The target is 4-diphosphocytidyl-2C-methyl-D-erythritol synthase from Actinomycetota.

Target sequence: MNLALTVLSGTAEPEFVLVHDAARALTPPALVARVVEALRDGYAAVVPVLPLSDTIKAVDANGVVLGTPERAGLRAVQTPQGFTTDLLLRSYQRGSLDLPAAEYTDDASLVEHIGGQVQVVDGDPLAFKITTKLDLLLAQAIVRG

Starting minibinder sequence: NIIFIFEAYAEDDDELEEIQKFRIKFKKKNKKEFKKYGIELYFLIFDENGKHYYIDTVEEEEQ

Structure prediction before any mutation:
């Protein structure tokens, strides 16, 4: 997938590129601002994150619990994810050569693959991904107010 | 100077209509920040086969 190349071929070369999942329709402006400000502070790849609230279990192929990872060092990722244009383009070019597109879950993972550093910023519960009927009901209730 | 890419999946016309509703609400909620930072919004919609549709930015003039 050459998303960044497709967009850049039709535009002036930007300093930063943000990539956002449309399913996160209620993402607040303050979250977008945090990503942009981190890029302006000199970080080349920035992702918003939330801490995990549930206990996570590692399991094997037979459904047997292998253990409980320490969630204090884990985060749930959100979007928009922000990048310098150069880093994102290099990540796409090298990542597409090394791994099938199906093995990337987000653009930040492409950056990680080529050895780039990814900085986190605080996410927002309102940036949840609307994927189920329950999520849609919640989103509609939030918009109503 | 900043490009914001709004990515979506649409399998049928009903999903496309919902995505357009989300796009409009997202743009409205973030309009001040997009103006403040000079952010240009682009839309890309994918189907299940990995094909994508390029949708030009929606220019919006408040008046």
């Amino acid at each position: 997938m050459n998303l960044a190349l497709t967009v850049l071929s039709g535009t002036a070369e930007p300093e930063f590129v943000l990539v956002h999942d449309a399913a996160r329709a209620l993402t607040p402006p303050a979250l977008v601002a945090r990503v942009v400000e981190a890029l302006r502070d000199g970080y080349a790849a920035v992702v918003p994150v939330l801490p995990l609230s549930d206990t996570i279990k590692a399991v094997d192929a037979n459904g047997v619990v292998l253990g409980t990872p320490e969630r204090a060092g884990l985060r749930a990722v959100q979007t928009p994810q922000g990048f310098t244009t150069d880093l994102l383009l290099r990540s796409y070019q090298r990542g597409s050569l090394d791994l099938p597109a199906a093995e990337y879950t987000d653009d930040a993972s492409l950056v990680e693959h080529i050895g780039g550093q990814v900085q986190v910023v605080d996410g927002d519960p309102l940036a949840f991904k609307i994927t189920t009927k329950l999520d849609l009901l919640l989103a509609q209730a939030i918009v109503r107010g | 100077n900043i490009i914001f890419i709004f990515e979506a999946y649409a399998e049928d016309d009903d999903e496309l209509e919902e995505i357009q509703k989300f796009r409009i609400k997202f743009k409205k909620k973030n309009k001040k920040e997009f103006k403040k930072y000079g952010i240009e919004l682009y839309f890309l919609i994918f189907d299940e086969n990995g094909k994508h549709y390029y949708i030009d930015t929606v220019e919006e003039e408040e008046q």

All structures and effects on binding described here are computed predictions, not laboratory measurements.

Q: Binder Ile3, in the first strand, touches target Pro14 and pairs its backbone with target Phe16 and Leu18. What consequence does Ile3 to Thr have for binding?

A: Predicted binding is about unchanged. Threonine, also branched and suited to strands, keeps those contacts. The starting design remains the parent sequence, the best so far, on which each step builds.

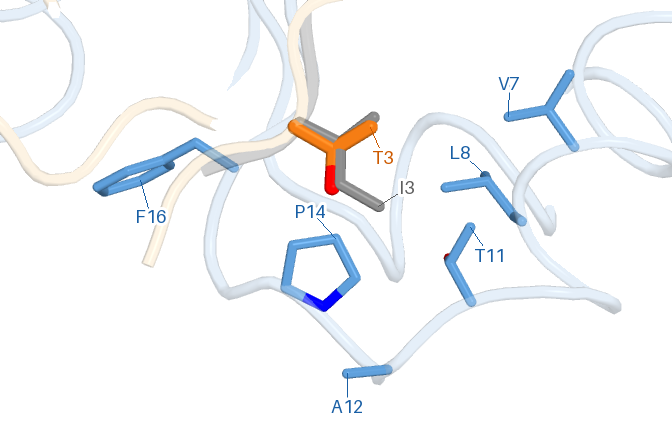
Ile3 to Thr is shown near target Pro14 and Phe16, with the old side chain gray, the new one orange and target residues blue. Each close-up shows one of several predicted models, with close polar atoms joined by dashes; the discussion ignores those that don't recur across predictions.

Q: Binder Phe46, in the second strand, grazes target Met1. Can I order Phe46 to Tyr without worrying about losing binding?

A: Yes, binding is predicted to hold steady. Tyrosine finds no lasting contact, suggesting a peripheral position. The edit is not kept.

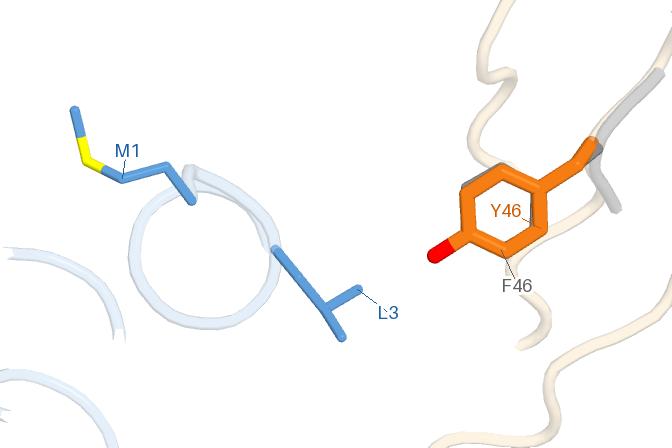
Phe46 to Tyr is shown near target Met1 and Leu3.

Q: Binder Phe6 rests against target His20 and Ala22, and the binder's helix sets Phe22 against target Ala25 and Ile130. Do Phe6 to Ile and Phe22 to Asp weaken or strengthen binding?

A: Neither; modelled binding is steady. Ile6 keeps both partners while Asp22 loses its own, so neither ring seems essential here. The parent sequence stays.

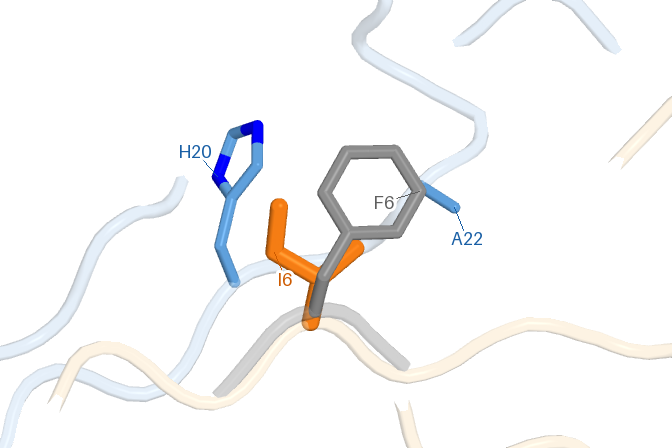
Phe6 to Ile is shown with target His20 and Ala22.

Q: Binder Glu7, in the first strand, touches target Val19 and lies near target Asp107, while helical Glu33 touches target Pro29. Following Glu7 to Lys and Glu33 to Val, how does the binder compare with the parent sequence?

A: It is predicted to bind better, and both edits are kept. Lys7 forms a salt bridge with target Asp107, and Val33 nestles against target Pro29, Val32 and Ala33. Turning repulsion into attraction and adding nonpolar packing could each help; this step cannot separate them.

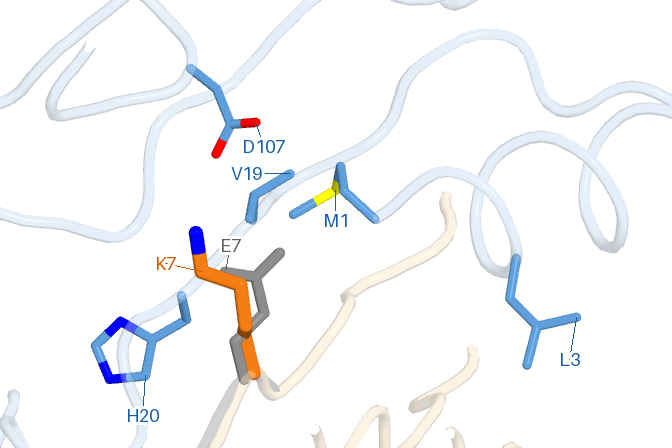
Glu7 to Lys is shown with target Val19, His20 and Asp107.

Q: Binder Phe4, in the first strand, contacts target Leu18, His20, Val32 and Pro80. Suppose Phe4 to Leu were introduced. What would happen to binding?

A: It is predicted to improve, and Leu4 is carried forward. Leucine touches only target Leu18 and His20, but binder Ile2, Ile3 and Phe22 gain contact with target Leu18, Val17 and Ala23, respectively. Binder Lys29 loses a hydrogen bond to target Leu26. Perhaps the smaller side chain lets its neighbours settle closer.

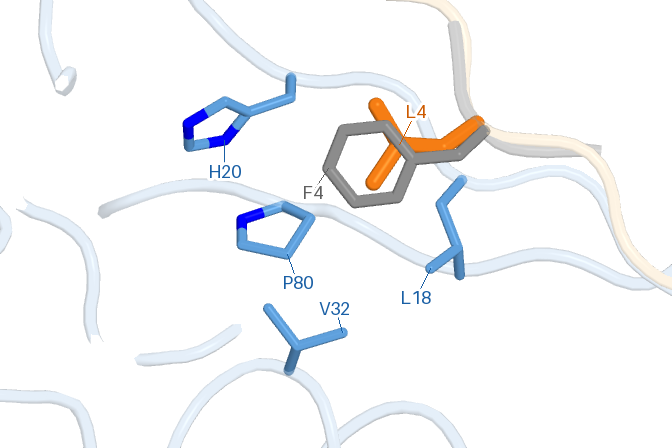
Phe4 to Leu is shown among target Leu18, His20, Val32 and Pro80.

Q: Binder Ala8, in the first strand, brushes target Ala22, and Tyr54, in the third, touches target Leu3. Would Ala8 to Arg and Tyr54 to Val likely compromise the binder's hold?

A: Yes, the predicted hold weakens, so both are dropped. Arg8 touches target Ala22 and forms a salt bridge with target Asp21, but approaches the target's positive Lys129. Val54 loses its contact. Repulsion, lost packing or both may outweigh the new bridge.

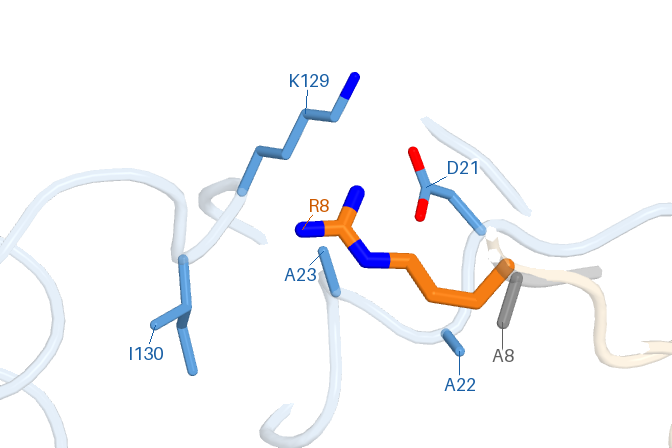
Ala8 to Arg is shown with target Asp21, Ala22 and Lys129.

Q: In the binder's helix, Ile19 has no stable contact, Lys25 touches target Leu26 and Val143, and Lys29 lies along target Leu26 through Pro29. What consequence do Ile19 to Met, Lys25 to Ile and Lys29 to Arg have?

A: Predicted binding becomes stronger, and all three join the parent sequence. Arg29 rests on target Leu26 and hydrogen-bonds to its backbone. Met19 and Ile25 only skim the target, and binder Tyr54 leaves target Leu3. Arginine's hydrogen bond is a plausible contributor, though no edit is isolated.

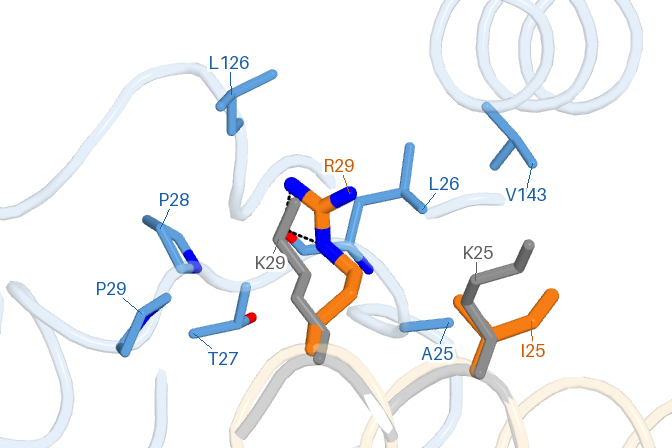
Lys29 to Arg and Lys25 to Ile are shown near target Ala25 through Pro29.

Q: Binder Asn1 touches target Pro14 and pairs with the backbone of target Glu15, while Phe6 meets target His20 and Ala22. Can I order Asn1 to Gly with Phe6 to Met without losing binding?

A: Yes, binding is expected to hold. Gly1 trades contact with target Pro14 for a backbone bond to target Phe16, and Met6 keeps both partners. Binder Lys7 and Phe22 gain contact with target Val19 and Ala22, without evident benefit. Neither edit is kept.

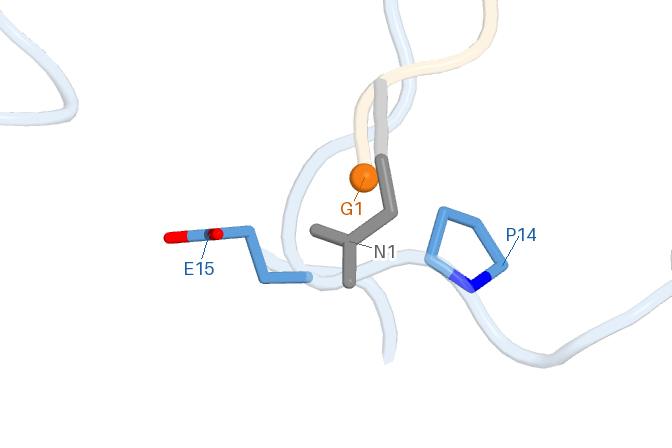
Asn1 to Gly is shown beside target Pro14 and Glu15.

Q: Binder Glu18, in the helix, grazes target Leu136. Does Glu18 to Arg, combined with Asn1 to Gly and Phe6 to Met, weaken or strengthen binding?

A: Neither, in the prediction. The previous step's contacts recur, and Arg18 leans on target Leu136, apparently adding little. The parent sequence stands.

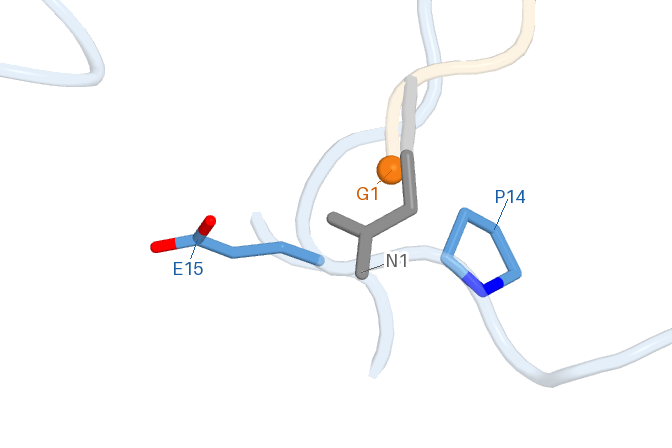
Asn1 to Gly is shown with target Pro14 and Glu15.

Q: Following Glu18 to Arg alone, at that glancing contact with target Leu136, how does the binder compare with the parent sequence?

A: It is predicted to bind comparably. Arg18 hardly reaches target Leu136, which may explain why reversing the charge matters so little. The edit is set aside.

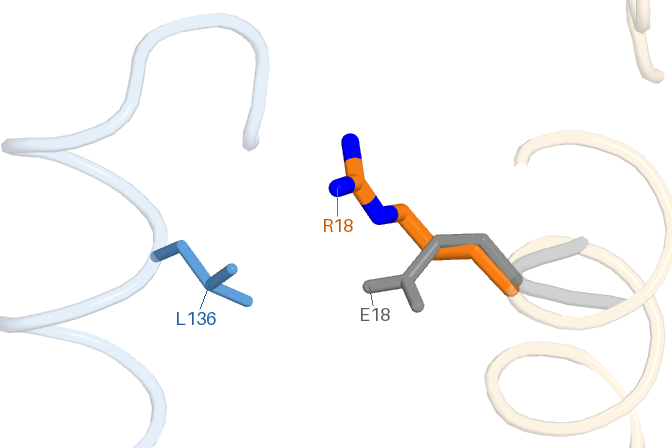
Glu18 to Arg is shown near target Leu136.

Q: Binder Ile3 now touches target Pro14 and Val17, and Phe46 brushes target Leu3. Suppose Ile3 to Thr and Phe46 to Tyr were introduced together. What would happen?

A: Little change in binding is predicted, and neither is kept. Thr3 loses target Val17, and Tyr46 has no lasting contact. The backbone pairing at position 3 survives and may matter more than the side chain.

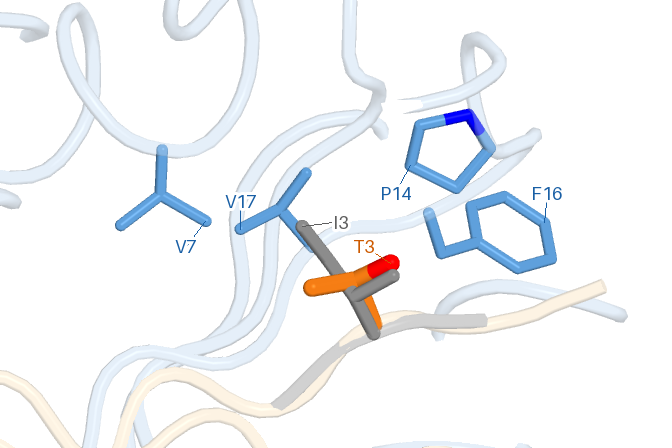
Ile3 to Thr is shown with target Pro14, Phe16 and Val17.

Q: Binder Leu4 touches target Leu18 and His20, Lys7 pairs with target Asp107, and Arg29 bonds to target Leu26. Would Leu4 to Gln, Lys7 to Asp and Arg29 to Asn compromise the hold?

A: Yes, modelled binding weakens, and the edits are discarded. Gln4 keeps its contacts but brings a polar group to target Leu18. Asp7 retains backbone pairing without the salt bridge, and the shorter Asn29 loses the hydrogen bond. Any of these could contribute.

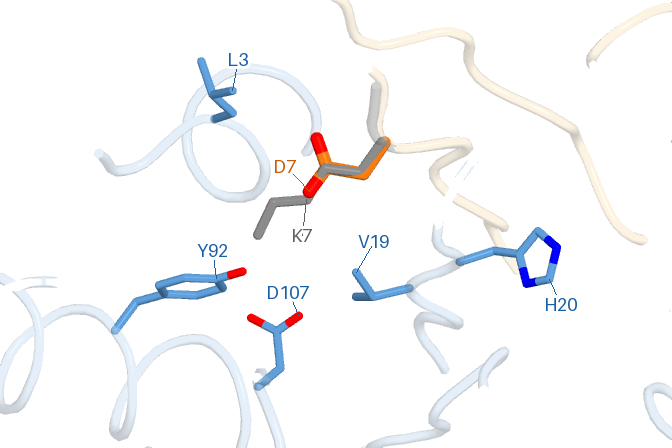
Lys7 to Asp is shown with target Val19, His20 and Asp107.

Q: Binder Phe6 meets target His20 and Ala22, whereas helical Asp13 and loop residue Asn49 lack stable target contacts. What consequence do Phe6 to Met, Asp13 to Leu and Asn49 to Arg have?

A: Essentially none for predicted binding. Met6 preserves the packing, while Leu13 and Arg49 appear to lie outside the interface. The parent sequence is unchanged.

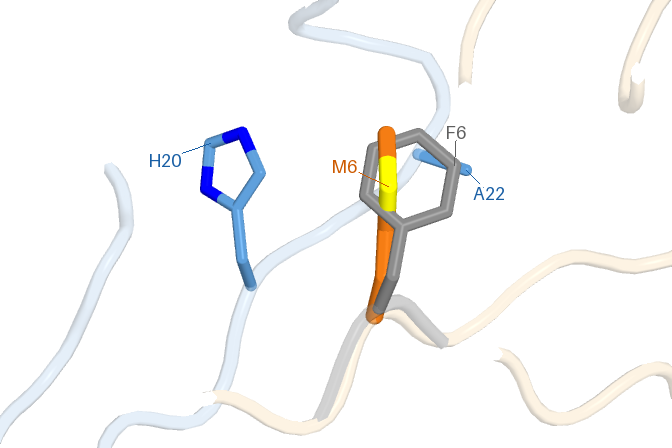
Phe6 to Met is shown with target His20 and Ala22.

Q: Binder Asn1 contacts target Pro14 and Glu15, and third-strand Ile55 grazes target Val7. The binder's helical Tyr37 lies against target Ala33, Val36, Glu37 and Arg40, hydrogen-bonding to the glutamate. Can I order Asn1 to Ser, Tyr37 to Trp and Ile55 to Met without losing binding?

A: Yes, computed binding stays level. Ser1 exchanges target Pro14 for backbone pairing with target Phe16, and Met55 settles on target Val7. Trp37, lacking the hydroxyl, keeps only target Val36 and Arg40. Gains and losses may cancel, and no edit is kept.

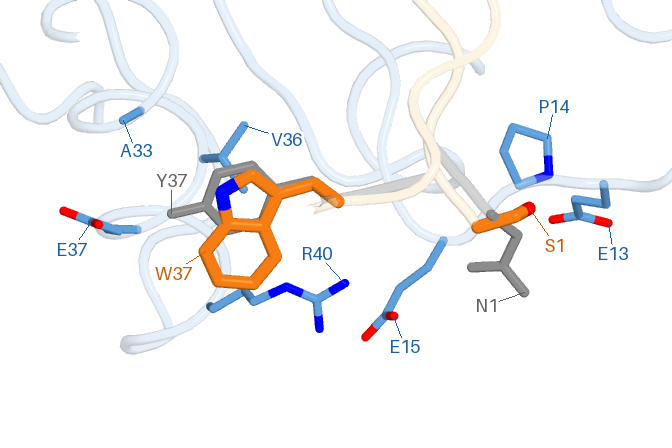
Tyr37 to Trp and Asn1 to Ser are shown with target Pro14, Glu15, Val36, Glu37 and Arg40.

Q: Binder Phe46 and Ile55 lightly touch target Leu3 and Val7, respectively. Do Phe46 to Tyr and Ile55 to Lys weaken or strengthen binding?

A: Neither; predicted binding is steady. Tyr46 skims target Met1 and Asn2, Lys55 has no stable contact, and binder Tyr53 now meets target Val7. Both edited positions seem marginal, and the parent sequence stays.

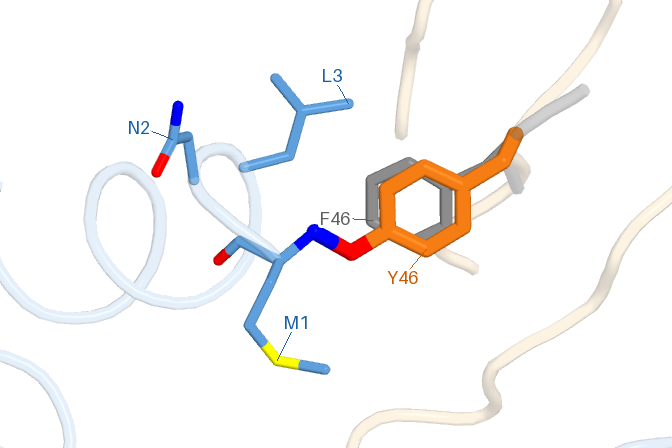
Phe46 to Tyr is shown near target Met1, Asn2 and Leu3.

Q: Following Phe6 to Met alone, where the binder meets target His20 and Ala22, how does it compare with the parent sequence?

A: Modelled binding is comparable, so Phe6 stays. Met6 keeps both partners, and binder Lys7 and Phe22 again gain target Val19 and Ala22. A flexible nonpolar chain apparently serves as well as the ring.

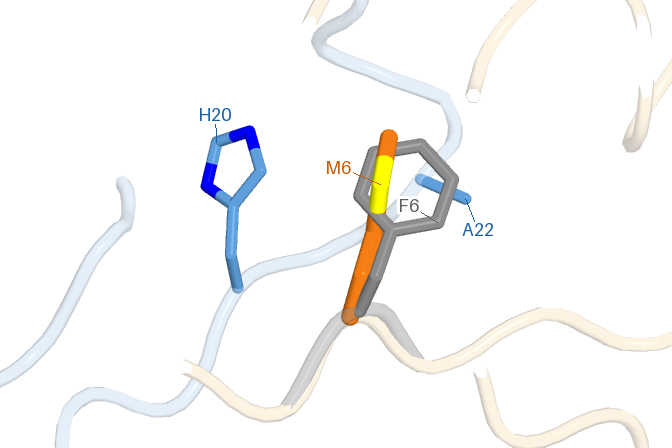
Phe6 to Met is shown beside target His20 and Ala22.

Q: Binder Ile3 touches target Pro14 and Val17, while second-strand Ile45 has no lasting target contact. Suppose Ile3 to Thr and Ile45 to Leu were introduced. What would happen?

A: Binding is expected to change little, and neither is kept. Thr3 loses target Val17, Leu45 stays uninvolved, and binder Lys7 gains target Val19. Intact backbone pairing again probably explains the tolerance.

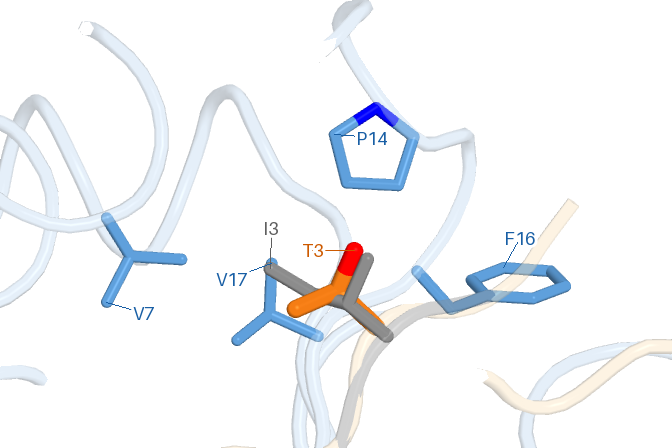
Ile3 to Thr is shown near target Pro14, Phe16 and Val17.

The best design overall carries Phe4 to Leu, Glu7 to Lys, Ile19 to Met, Lys25 to Ile, Lys29 to Arg and Glu33 to Val. It is predicted to bind far better than the start, with a confidently modelled interface.

Final sequence: NIILIFKAYAEDDDELEEMQKFRIIFKKRNKKVFKKYGIELYFLIFDENGKHYYIDTVEEEEQ

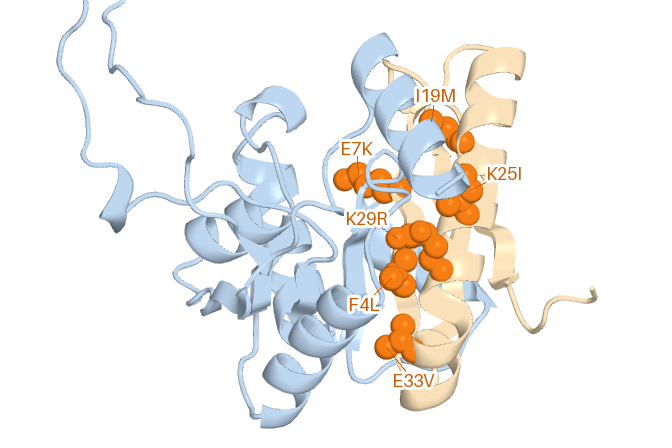
The final complex shows the target in pale blue, the binder in pale orange and side chains that differ from the start as orange spheres.

The predictions favor a binder whose first strand pairs its backbone along target Glu15 to Ala22. On that strand they prefer leucine to phenylalanine at position 4, the only improvement isolated to one edit. They accept isoleucine or threonine at 3 and several nonpolar side chains at 6. From combined edits, they favor a positive residue at 7 facing target Asp107, a small nonpolar one at 33 against target Pro29, Val32 and Ala33, and arginine at 29 reaching the backbone of target Leu26. Aromatic residues at binder positions 22, 26 and 37 complete the helix's packing, although the ring at 22 seemed dispensable in the starting design.

The predictions disfavor combining a polar residue at 4, an acid at 7 and a short side chain at 29, and likewise arginine at 8, near target Lys129, together with valine at 54. The edits tried at binder positions 1, 13, 18, 45, 46, 49 and 55 bring no predicted gain.